Client: The target is an insect protein-tyrosine-phosphatase, possibly only part of the full protein. Its sequence is: METGFLQIENSREEDQGKYECVAENSMGTEHSKATNLYVKVRRVPPTFSRPPETISEVMLGSNLNLSCIAVGSPMPHVKWMKGSEDLTPENEMPIGRNVLQLINIQESANYTCIAASTLGQIDSVSVVKVQSLPTAPTDVQISEVTATSVRLEWSYKGPEDLQYYVIQYKPKNANQAFSEISGIITMYYVVRALSPYTEYEFYVIAVNNIGRGPPSAPATCTTGETKCA

The starting minibinder, 82 residues long, is: DKGTNVEIYREGDDIAAIEVSSNDKKEAKRLLREFKRIKRKAEKQGVKATLQTTEFKIGKSTVYSAYLEAKMPVEEFIKLIQ

Predicted structure:
């Protein structure tokens, strides 16, 4: 009398023939005639047919979907975990496929897809790494000035993993492109070969493997008229 | 529906089985009652049938499983299920 769990979706074009019973070979199922009912031949433990992306590198605040697809006979239940936290609601634990939606990602984390049936359990870890550009260097100070050189010092309070700093500079109020010194691995540098009696503006830029951050506030300095000594 | 999976198996011409797994305890109990009814029907026809239940964890959830096997052709077994 109860036939609800036998009602397999009718995906076949009607009605030249009868429904077929289907048995799948790769999953232990064979096709047979009768109803639109899938009959399997053997039981198979879960495997991932499409595991989630192993590593995803995303920008701070972005969104990401992690898809996890597993197969087996019986078909496995699929769940997402973050550590011991269960991310798949009880009333939505799907069979075969589970997509985890991550919104406005603020931190790196590891997520585990678990697929399980009576025949076993498997898991796959997806690492989500959040990336951002460096912040602007701060406290740019001028510590020594000569007629043709200026020594800069600065601080950096942003995320680690910098590759180097860049100094951009030009004479103040000049209508010209910035001169640039790249590859600075210290938090100080002596800019040389400047024109005497010239006011310069200087900017410090931090660089990581993603790119350049915003420039510091300007530091200005006039090269010495001379250290007449 | 709510994480319920039902599958039917055959082994040659002589053995058929049905398995259910569900994380919904009420649905699992309902299906187990149906499996017991089907088992009784098979036994009235002189067919040997066995019913096994188990449960397993996935994360913090429990999944309930029942497996009914009968020594009969799958085509006849499907008639019993209906």
């Amino acid at each position: 009398m109860e036939t609800g769990f036998l009602q397999i979706e009718n995906s076949r074009e009607e009605d030249q023939g009868k429904y077929e019973c289907v048995a799948e070979n790769s999953m232990g199922t064979e096709h047979s005639k009768a109803t639109n009912l899938y009959v399997k031949v053997r039981r198979v433990p879960p495997t991932f047919s499409r595991p989630p992306e192993t590593i995803s590198e995303v920008m701070l605040g972005s969104n990401l979907n992690l898809s996890c697809i597993a197969v087996g006979s019986p078909m496995p239940h699929v769940k997402w975990m973050k550590g011991s936290e269960d991310l798949t609601p009880e009333n939505e634990m799907p069979i075969g496929r589970n997509v985890l939606q991550l919104i406005n990602i603020q931190e790196s984390a590891n997520y585990t897809c678990i697929a399980a049936s009576t025949l076993g359990q498997i898991d796959s870890v997806s690492v989500v790494k959040v990336q951002s550009l460096p912040t602007a260097p701060t406290d740019v100070q001028i510590s020594e000035v000569t007629a043709t050189s200026v020594r800069l010092e600065w601080s950096y309070k942003g995320p680690e993993d910098l590759q180097y700093y860049v100094i951009q500079y030009k004479p103040k109020n000049a209508n010209q492109a910035f001169s640039e010194i790249s590859g600075i691995i210290t938090m100080y540098y002596v800019v040389r070969a400047l024109s005497p009696y010239t006011e310069y503006e200087f900017y410090v830029i931090a660089v990581n493997n993603i790119g350049r951050g915003p420039p510091s506030a300007p530091a200005t300095c006039t090269t010495g008229e001379t250290k007449c000594a | 529906d709510k994480g319920t999976n039902v599958e039917i198996y055959r082994e040659g011409d002589d053995i058929a089985a049905i398995e259910v797994s569900s994380n919904d305890k009420k649905e699992a109990k309902r299906l187990l009652r149906e499996f017991k009814r089907i088992k009784r029907k098979a036994e009235k026809q002189g067919v040997k049938a066995t019913l096994q239940t188990t449960e397993f964890k996935i994360g913090k959830s429990t999944v309930y499983s029942a497996y009914l096997e009968a020594k009969m052709p799958v085509e006849e077994f499907i008639k019993l299920i209906q």

Where does it sit?

Consultant: Binder strand 1 runs along target Leu37 to Arg43, while strands 2 to 4 face target Ser73 to Lys79, Met93 and Ile114 to Thr118. All structures and binding changes here come from computer assessment of predicted interfaces, and none is measured.

Client: Take T4L and R10S, in strand 1. Thr4 grazes target Ile95; Arg10 lies against target Val39 and pairs backbones with Lys40. What do they do to the predicted strength of the complex?

Consultant: They weaken it. The binder shifts, and Leu4 makes only glancing contacts. Ser10 keeps the backbone bond but loses Val39, which may contribute.

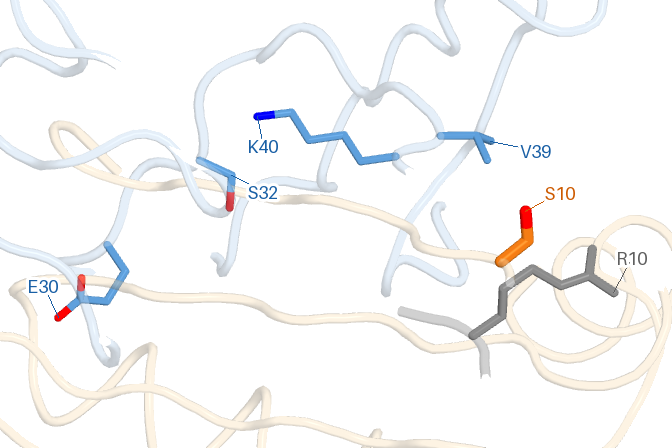
R10S near target Val39 and Lys40, with the old side chain gray, the new one orange and target residues blue. Here and below, any dashes link polar atoms that lie close in one sampled model; the text goes by what most predictions agree on, which may be fewer bonds.

Client: Next, F56H and S61K. Phe56, in strand 3, covers target Ala116, Ser117 and Thr118. Ser61, in strand 4, hydrogen-bonds to target Lys79 and Glu90 and touches Met93. Is predicted binding better or worse?

Consultant: Far worse, with no reliable placement on the target. Histidine is more polar than phenylalanine, and lysine might repel Lys79; either could be responsible.

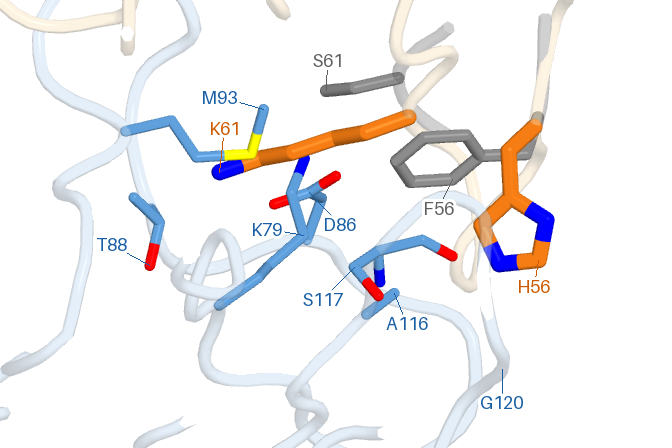
F56H and S61K overlaid on the earlier pose, near target Lys79, Met93 and Ala116.

Client: Evaluate L31F, S61A and Q82L. Of the old residues, only Ser61, with those two hydrogen bonds, steadily touches the target. Better, worse or equivalent?

Consultant: A far worse binder, as modelled. Phe31, in helix 1, makes no steady contact, and Leu82 reaches target Phe5 and Leu6. Ala61 keeps Met93 but has no hydroxyl for Lys79 and Glu90, a plausible cost.

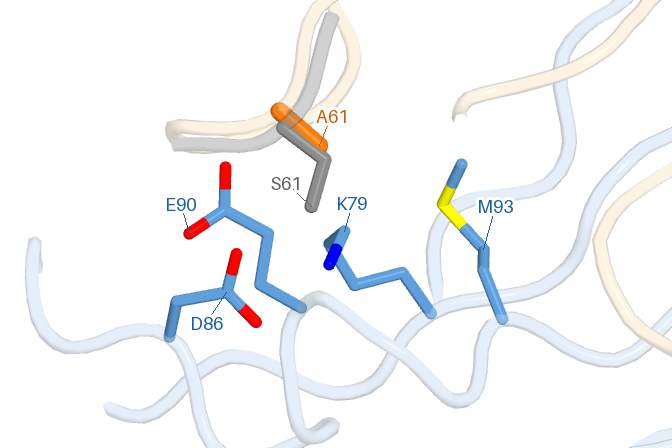
S61A beside target Lys79, Glu90 and Met93.

Client: True or false: F56V and S61E, replacing the ring over target Ala116 and the hydroxyl by Lys79, would favor binding.

Consultant: False; they are predicted to disfavor it heavily, and no dependable pose emerges. Valine covers less surface, and glutamate might repel target Glu90. Neither charge has suited position 61, though Phe56 changes in both designs.

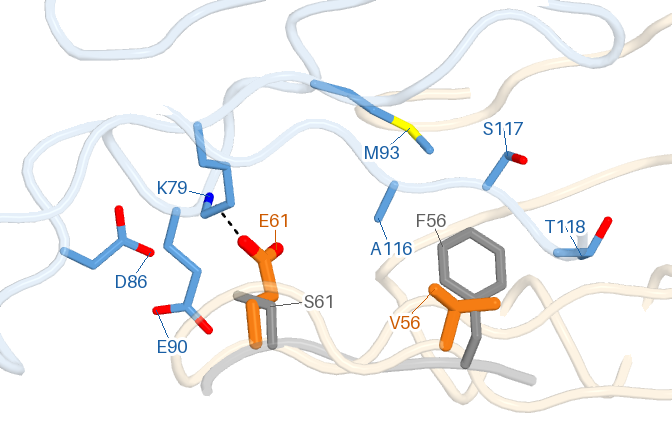
S61E and F56V near target Lys79, Glu90 and Ala116.

Client: Could R10K and I58L boost affinity? Arg10 rests on target Val39, and Ile58, in strand 3, nestles among target His77, Val78, Lys79, Met93 and Ile114 to Ala116.

Consultant: No, the prediction is reduced binding. Lys10 keeps its contacts and adds target Val41. In a shifted pose, Leu58 gains a backbone hydrogen bond to Lys79 but loses Val78, Ala115 and Ala116, suggesting isoleucine's shape fits better.

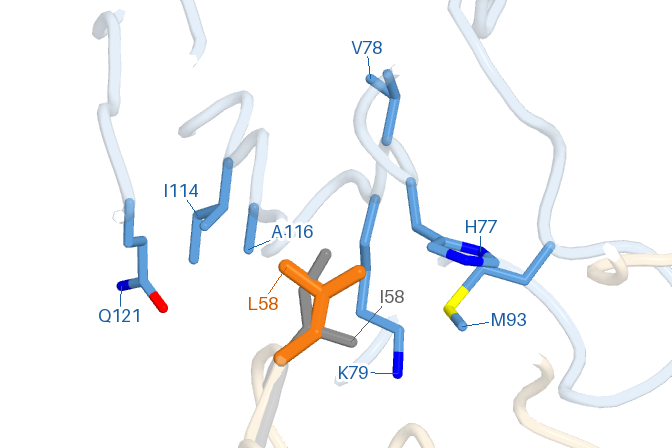
I58L among target His77, Val78, Lys79, Ile114 and Ala116.

Client: What do Y9V, E19M and F56I do? Tyr9, in strand 1, contacts target Lys40, Arg42 and Arg43 and hydrogen-bonds to Ser73. Glu19, in strand 2, salt-bridges target Arg43, hydrogen-bonds to Thr118 and touches Pro74. Phe56 covers target Ala116 to Thr118.

Consultant: They greatly weaken the modelled complex, and the binder moves. Val9 merely brushes target Val41, Met19 loses both polar bonds, and Ile56 loses Ala116. Any of these losses could matter.

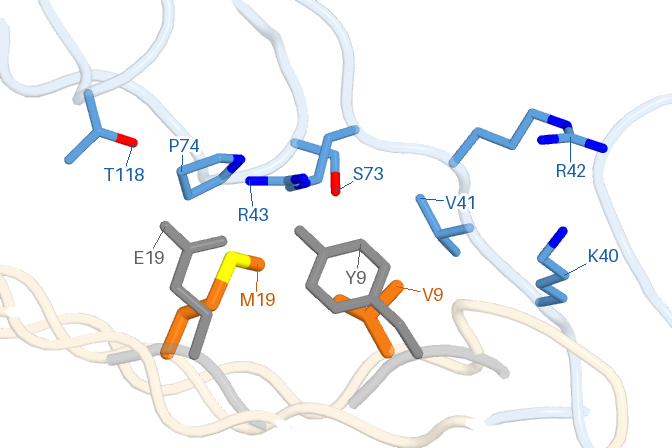
Y9V and E19M near target Lys40, Arg43, Ser73 and Thr118.

Client: Tell me whether R10A and I58G leave binding better or worse. Arg10 meets target Val39, and Ile58 fills the patch around target His77 and Ile114.

Consultant: Far worse in the prediction, with the binder's position uncertain. Glycine probably leaves that patch empty and loosens the strand, while alanine shortens the reach toward Val39.

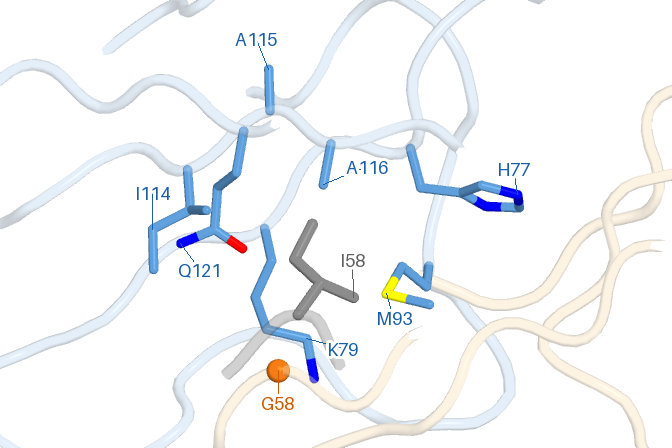
I58G overlaid on the earlier pose, near target His77, Met93 and Ile114.

Client: How do you rate E19H, I58R and S61A? The old residues contact target Arg43, Ile114 and Glu90 respectively, among others.

Consultant: A much worse predicted binder, without a trustworthy pose. Position 19 loses its negative charge and 61 its hydroxyl, while Arg58 would bring positive charge near target Lys79. Their effects can't be separated.

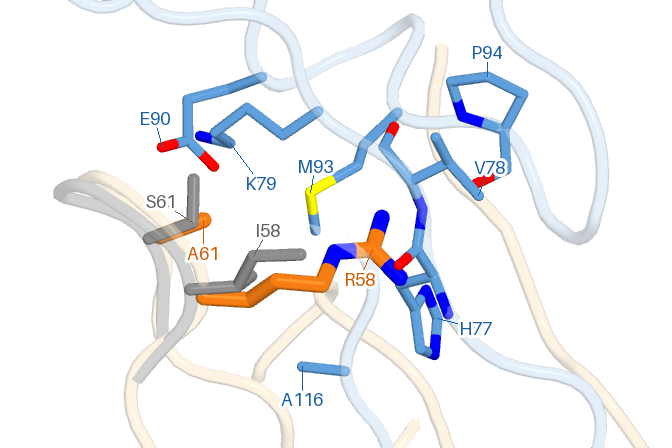
I58R and S61A overlaid on the earlier pose, near target His77, Lys79 and Glu90.

Client: True or false: V6A, S22P and E34K would favor binding. Val6, in strand 1, touches target Phe5; Ser22, in strand 2, skims target His77; Glu34, in helix 1, has no steady partner.

Consultant: False; computed binding falls sharply and no convincing pose remains. Proline lacks a backbone NH and may disrupt strand 2, though the other substitutions could contribute.

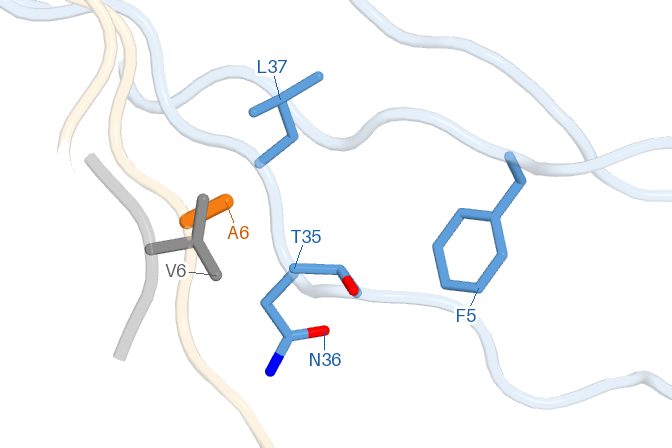
V6A near target Phe5 and Leu37.

Client: Could V6T and Y9F boost binding? Val6 touches target Phe5, while Tyr9 lies along target Lys40, Arg42 and Arg43 and hydrogen-bonds to Ser73.

Consultant: Yes, a gain is predicted, and this replaces the starting design as the current lead. Thr6 has no steady contact. With the pose shifted, Phe9 keeps Lys40, Arg43 and Ser73, and trades Arg42 and the hydrogen bond for target Pro74. The ring may matter more than the hydroxyl, though neither substitution is isolated.

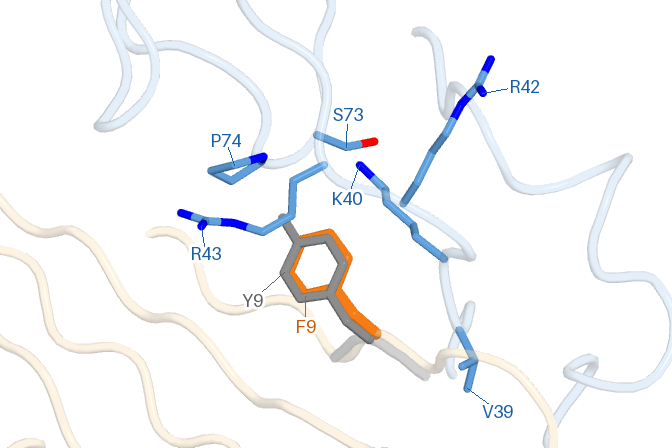
Y9F among target Lys40, Arg43, Ser73 and Pro74.

Client: What do V63A and I78L do to that lead? Val63, in strand 4, rests on target His77; Ile78, in helix 2, grazes target Leu37.

Consultant: They weaken predicted binding. Leu78 reaches target Ile8, and some contacts appear elsewhere, but Ala63 lets go of His77. That lost nonpolar packing may outweigh the gains.

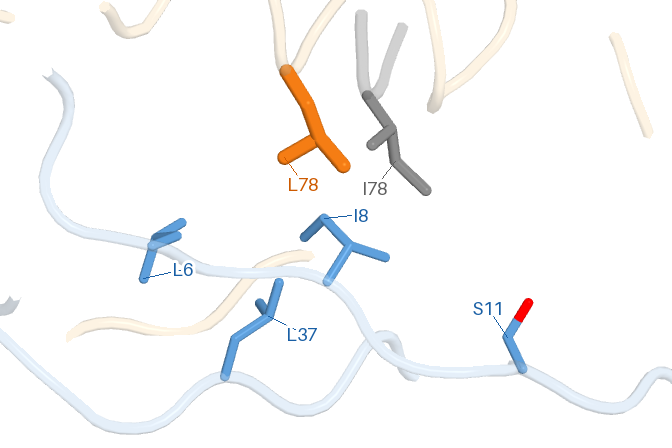
I78L near target Ile8 and Leu37.

Client: Better or worse with E19F, S65E and E75Q? Glu19 bonds to target Arg43 and Thr118, Ser65 in strand 4 brushes Thr118, and Glu75 in helix 2 has no steady contact.

Consultant: Far worse, by prediction. Phe19 retains only target Pro74, Glu65 leans on Thr118, and Gln75 stays uninvolved. The pose shifts, and binder Ile58 loses target His77 and Val78. The missing salt bridge is a likely contributor.

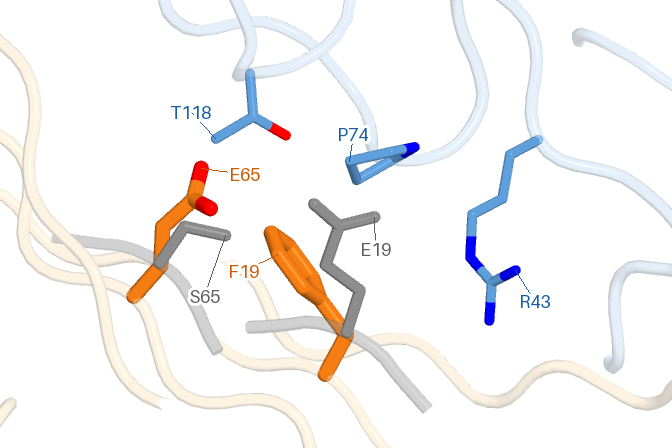
E19F and S65E beside target Arg43, Pro74 and Thr118.

Client: Evaluate N5M, F9W and Y67F. Asn5, in strand 1, hydrogen-bonds to target Met75's backbone and touches Ile95. Phe9 sits among target Lys40, Arg43, Ser73 and Pro74. Tyr67, in strand 4, lies against Arg43.

Consultant: A better binder in the model, and all three join the current lead. Met5 swaps the hydrogen bond for packing on Pro74, keeping Ile95. Trp9 holds the same neighbors and hydrogen-bonds to Ser73, and Phe67 keeps Arg43. More nonpolar surface and tryptophan's ring NH may both help.

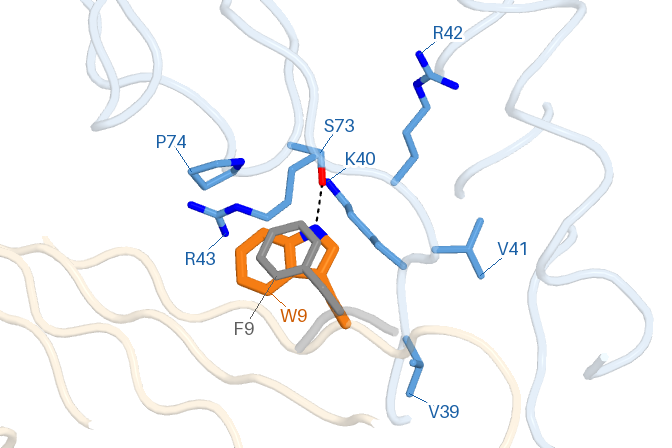
F9W among target Lys40, Arg43, Ser73 and Pro74.

Client: True or false: E7Q and F56Y would favor binding. Glu7, in strand 1, salt-bridges target Lys40, touches Pro74 and hydrogen-bonds to Met75's backbone. Phe56 covers target Ala116 to Thr118.

Consultant: False; they are expected to disfavor it. Tyr56 keeps those contacts, but Gln7 loses the salt bridge and bonds to target Tyr38's backbone instead of Met75's. The binder shifts, and its Ser21 and Val63 leave target His77. The lost charge seems the likelier cause.

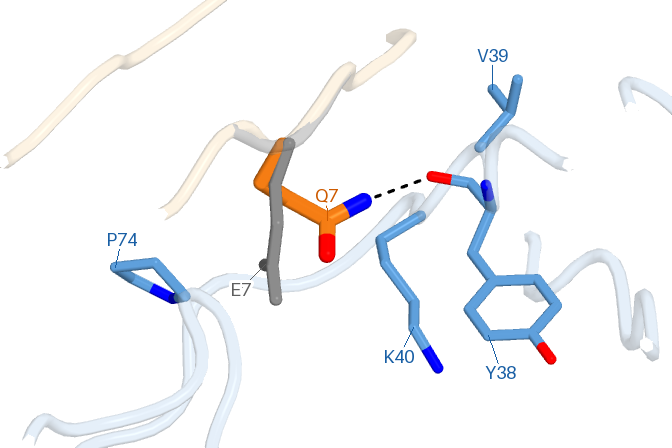
E7Q near target Tyr38, Lys40 and Pro74, with the old binder overlaid on the new pose.

Client: Could T4V and D13I boost binding? Thr4 grazes target Ile95, and Asp13, in a loop, has no steady partner.

Consultant: No, predicted binding stays about level, so the current lead stands. Val4 and Ile13 remain peripheral. Binder Arg10 loses target Val39, so that contact alone may count for little.

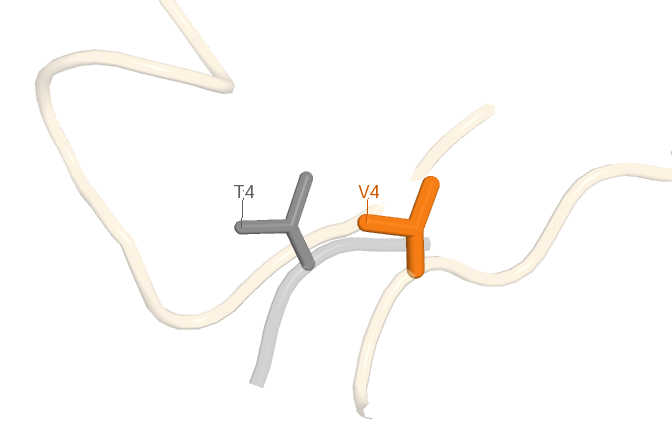
T4V, with no target residue near enough to draw.

Client: What about D1E, S21A and K57Q? Asp1 has no steady contact, Ser21 in strand 2 hydrogen-bonds to target His77, and Lys57 in strand 3 skims target Gln121.

Consultant: Nothing notable happens to computed binding, and the current lead is kept. Glu1 stays free, while Ala21 and Gln57 make only light contacts. The His77 hydrogen bond goes, as does binder Trp9's to target Ser73, so neither appears essential.

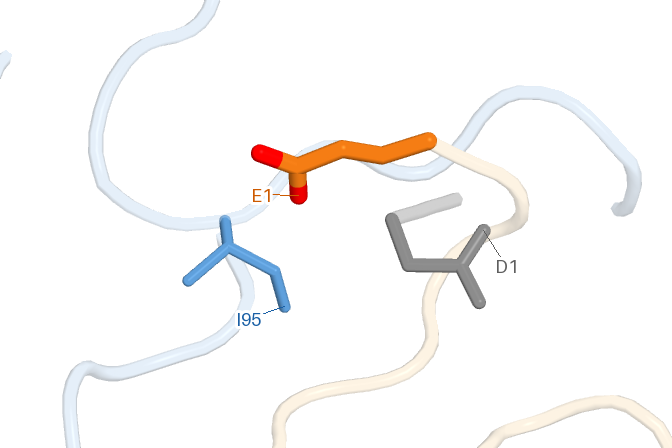
D1E with target Ile95.

Client: Do E7D and F56E leave binding better or worse? Glu7 reaches target Lys40 and Met75, and Phe56 lies over target Ala116 to Thr118.

Consultant: Far worse as predicted, with no credible pose. Aspartate keeps the charge but may be too short, and glutamate puts a charge where a nonpolar ring sat.

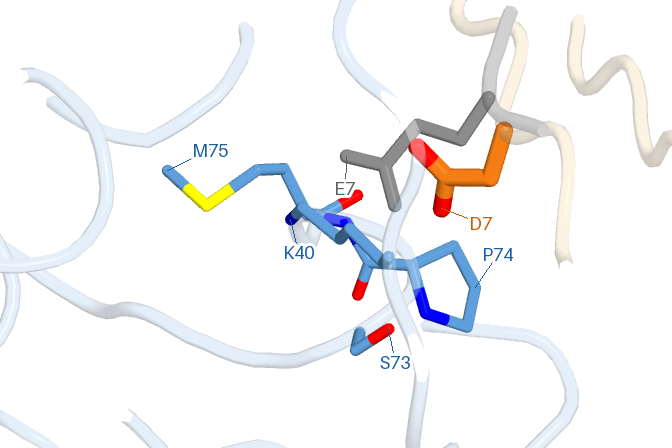
E7D overlaid on the earlier pose, near target Lys40, Pro74 and Met75.

Client: Evaluate W9F, S21Q and I58N. Trp9 lies between target Arg43 and Pro74, Ser21 bonds to target His77, and Ile58 packs around His77 and Ile114.

Consultant: A far worse predicted binder, with no secure placement. Phe9 served in an earlier lead, so suspicion falls on polar Asn58 in a largely nonpolar patch, or on the bulkier Gln21.

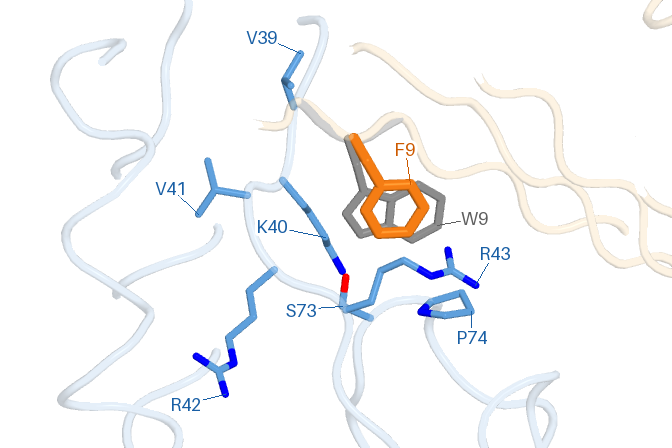
W9F overlaid on the earlier pose, near target Lys40, Arg43, Ser73 and Pro74.

Client: Which design is best overall?

Consultant: The one carrying N5M, V6T, Y9W and Y67F, which has a confidently modelled interface and is predicted to bind better than the start: DKGTMTEIWREGDDIAAIEVSSNDKKEAKRLLREFKRIKRKAEKQGVKATLQTTEFKIGKSTVYSAFLEAKMPVEEFIKLIQ

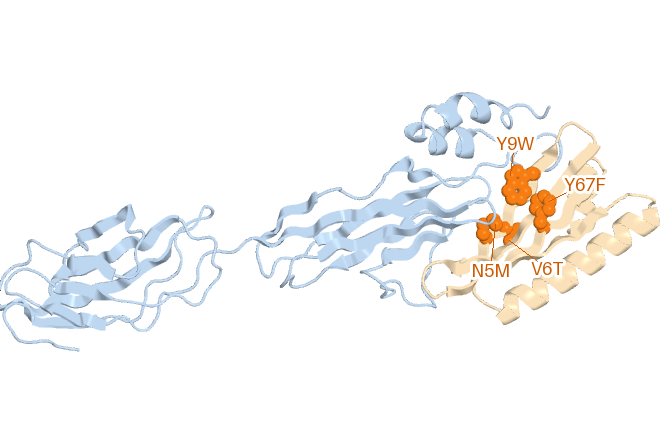
The final complex, with the target pale blue, the binder pale orange and the changed side chains as orange spheres.

Client: So what does this target want?

Consultant: The predictions favor a binder strand pairing with target Lys40's backbone, with an aromatic ring at binder position 9 against target Arg43 and Pro74. Tryptophan there, with Met5 and Phe67, is the best combination seen. They favor Glu7 and Glu19 facing target Lys40 and Arg43. Across the rest of the site, they favor Phe56 over target Ala116 to Thr118, Ile58 and Val63 against target His77, and Ser61's small hydroxyl between target Lys79 and Glu90.

Because substitutions come in groups, these assignments are inferences. Binder positions 1, 4, 13 and 57 look tolerant, and 21 accepts alanine. The predictions argue against removing either glutamate's charge, shrinking 9, 56, 58 or 63, putting a charge at 56, 58 or 61, or placing proline in strand 2.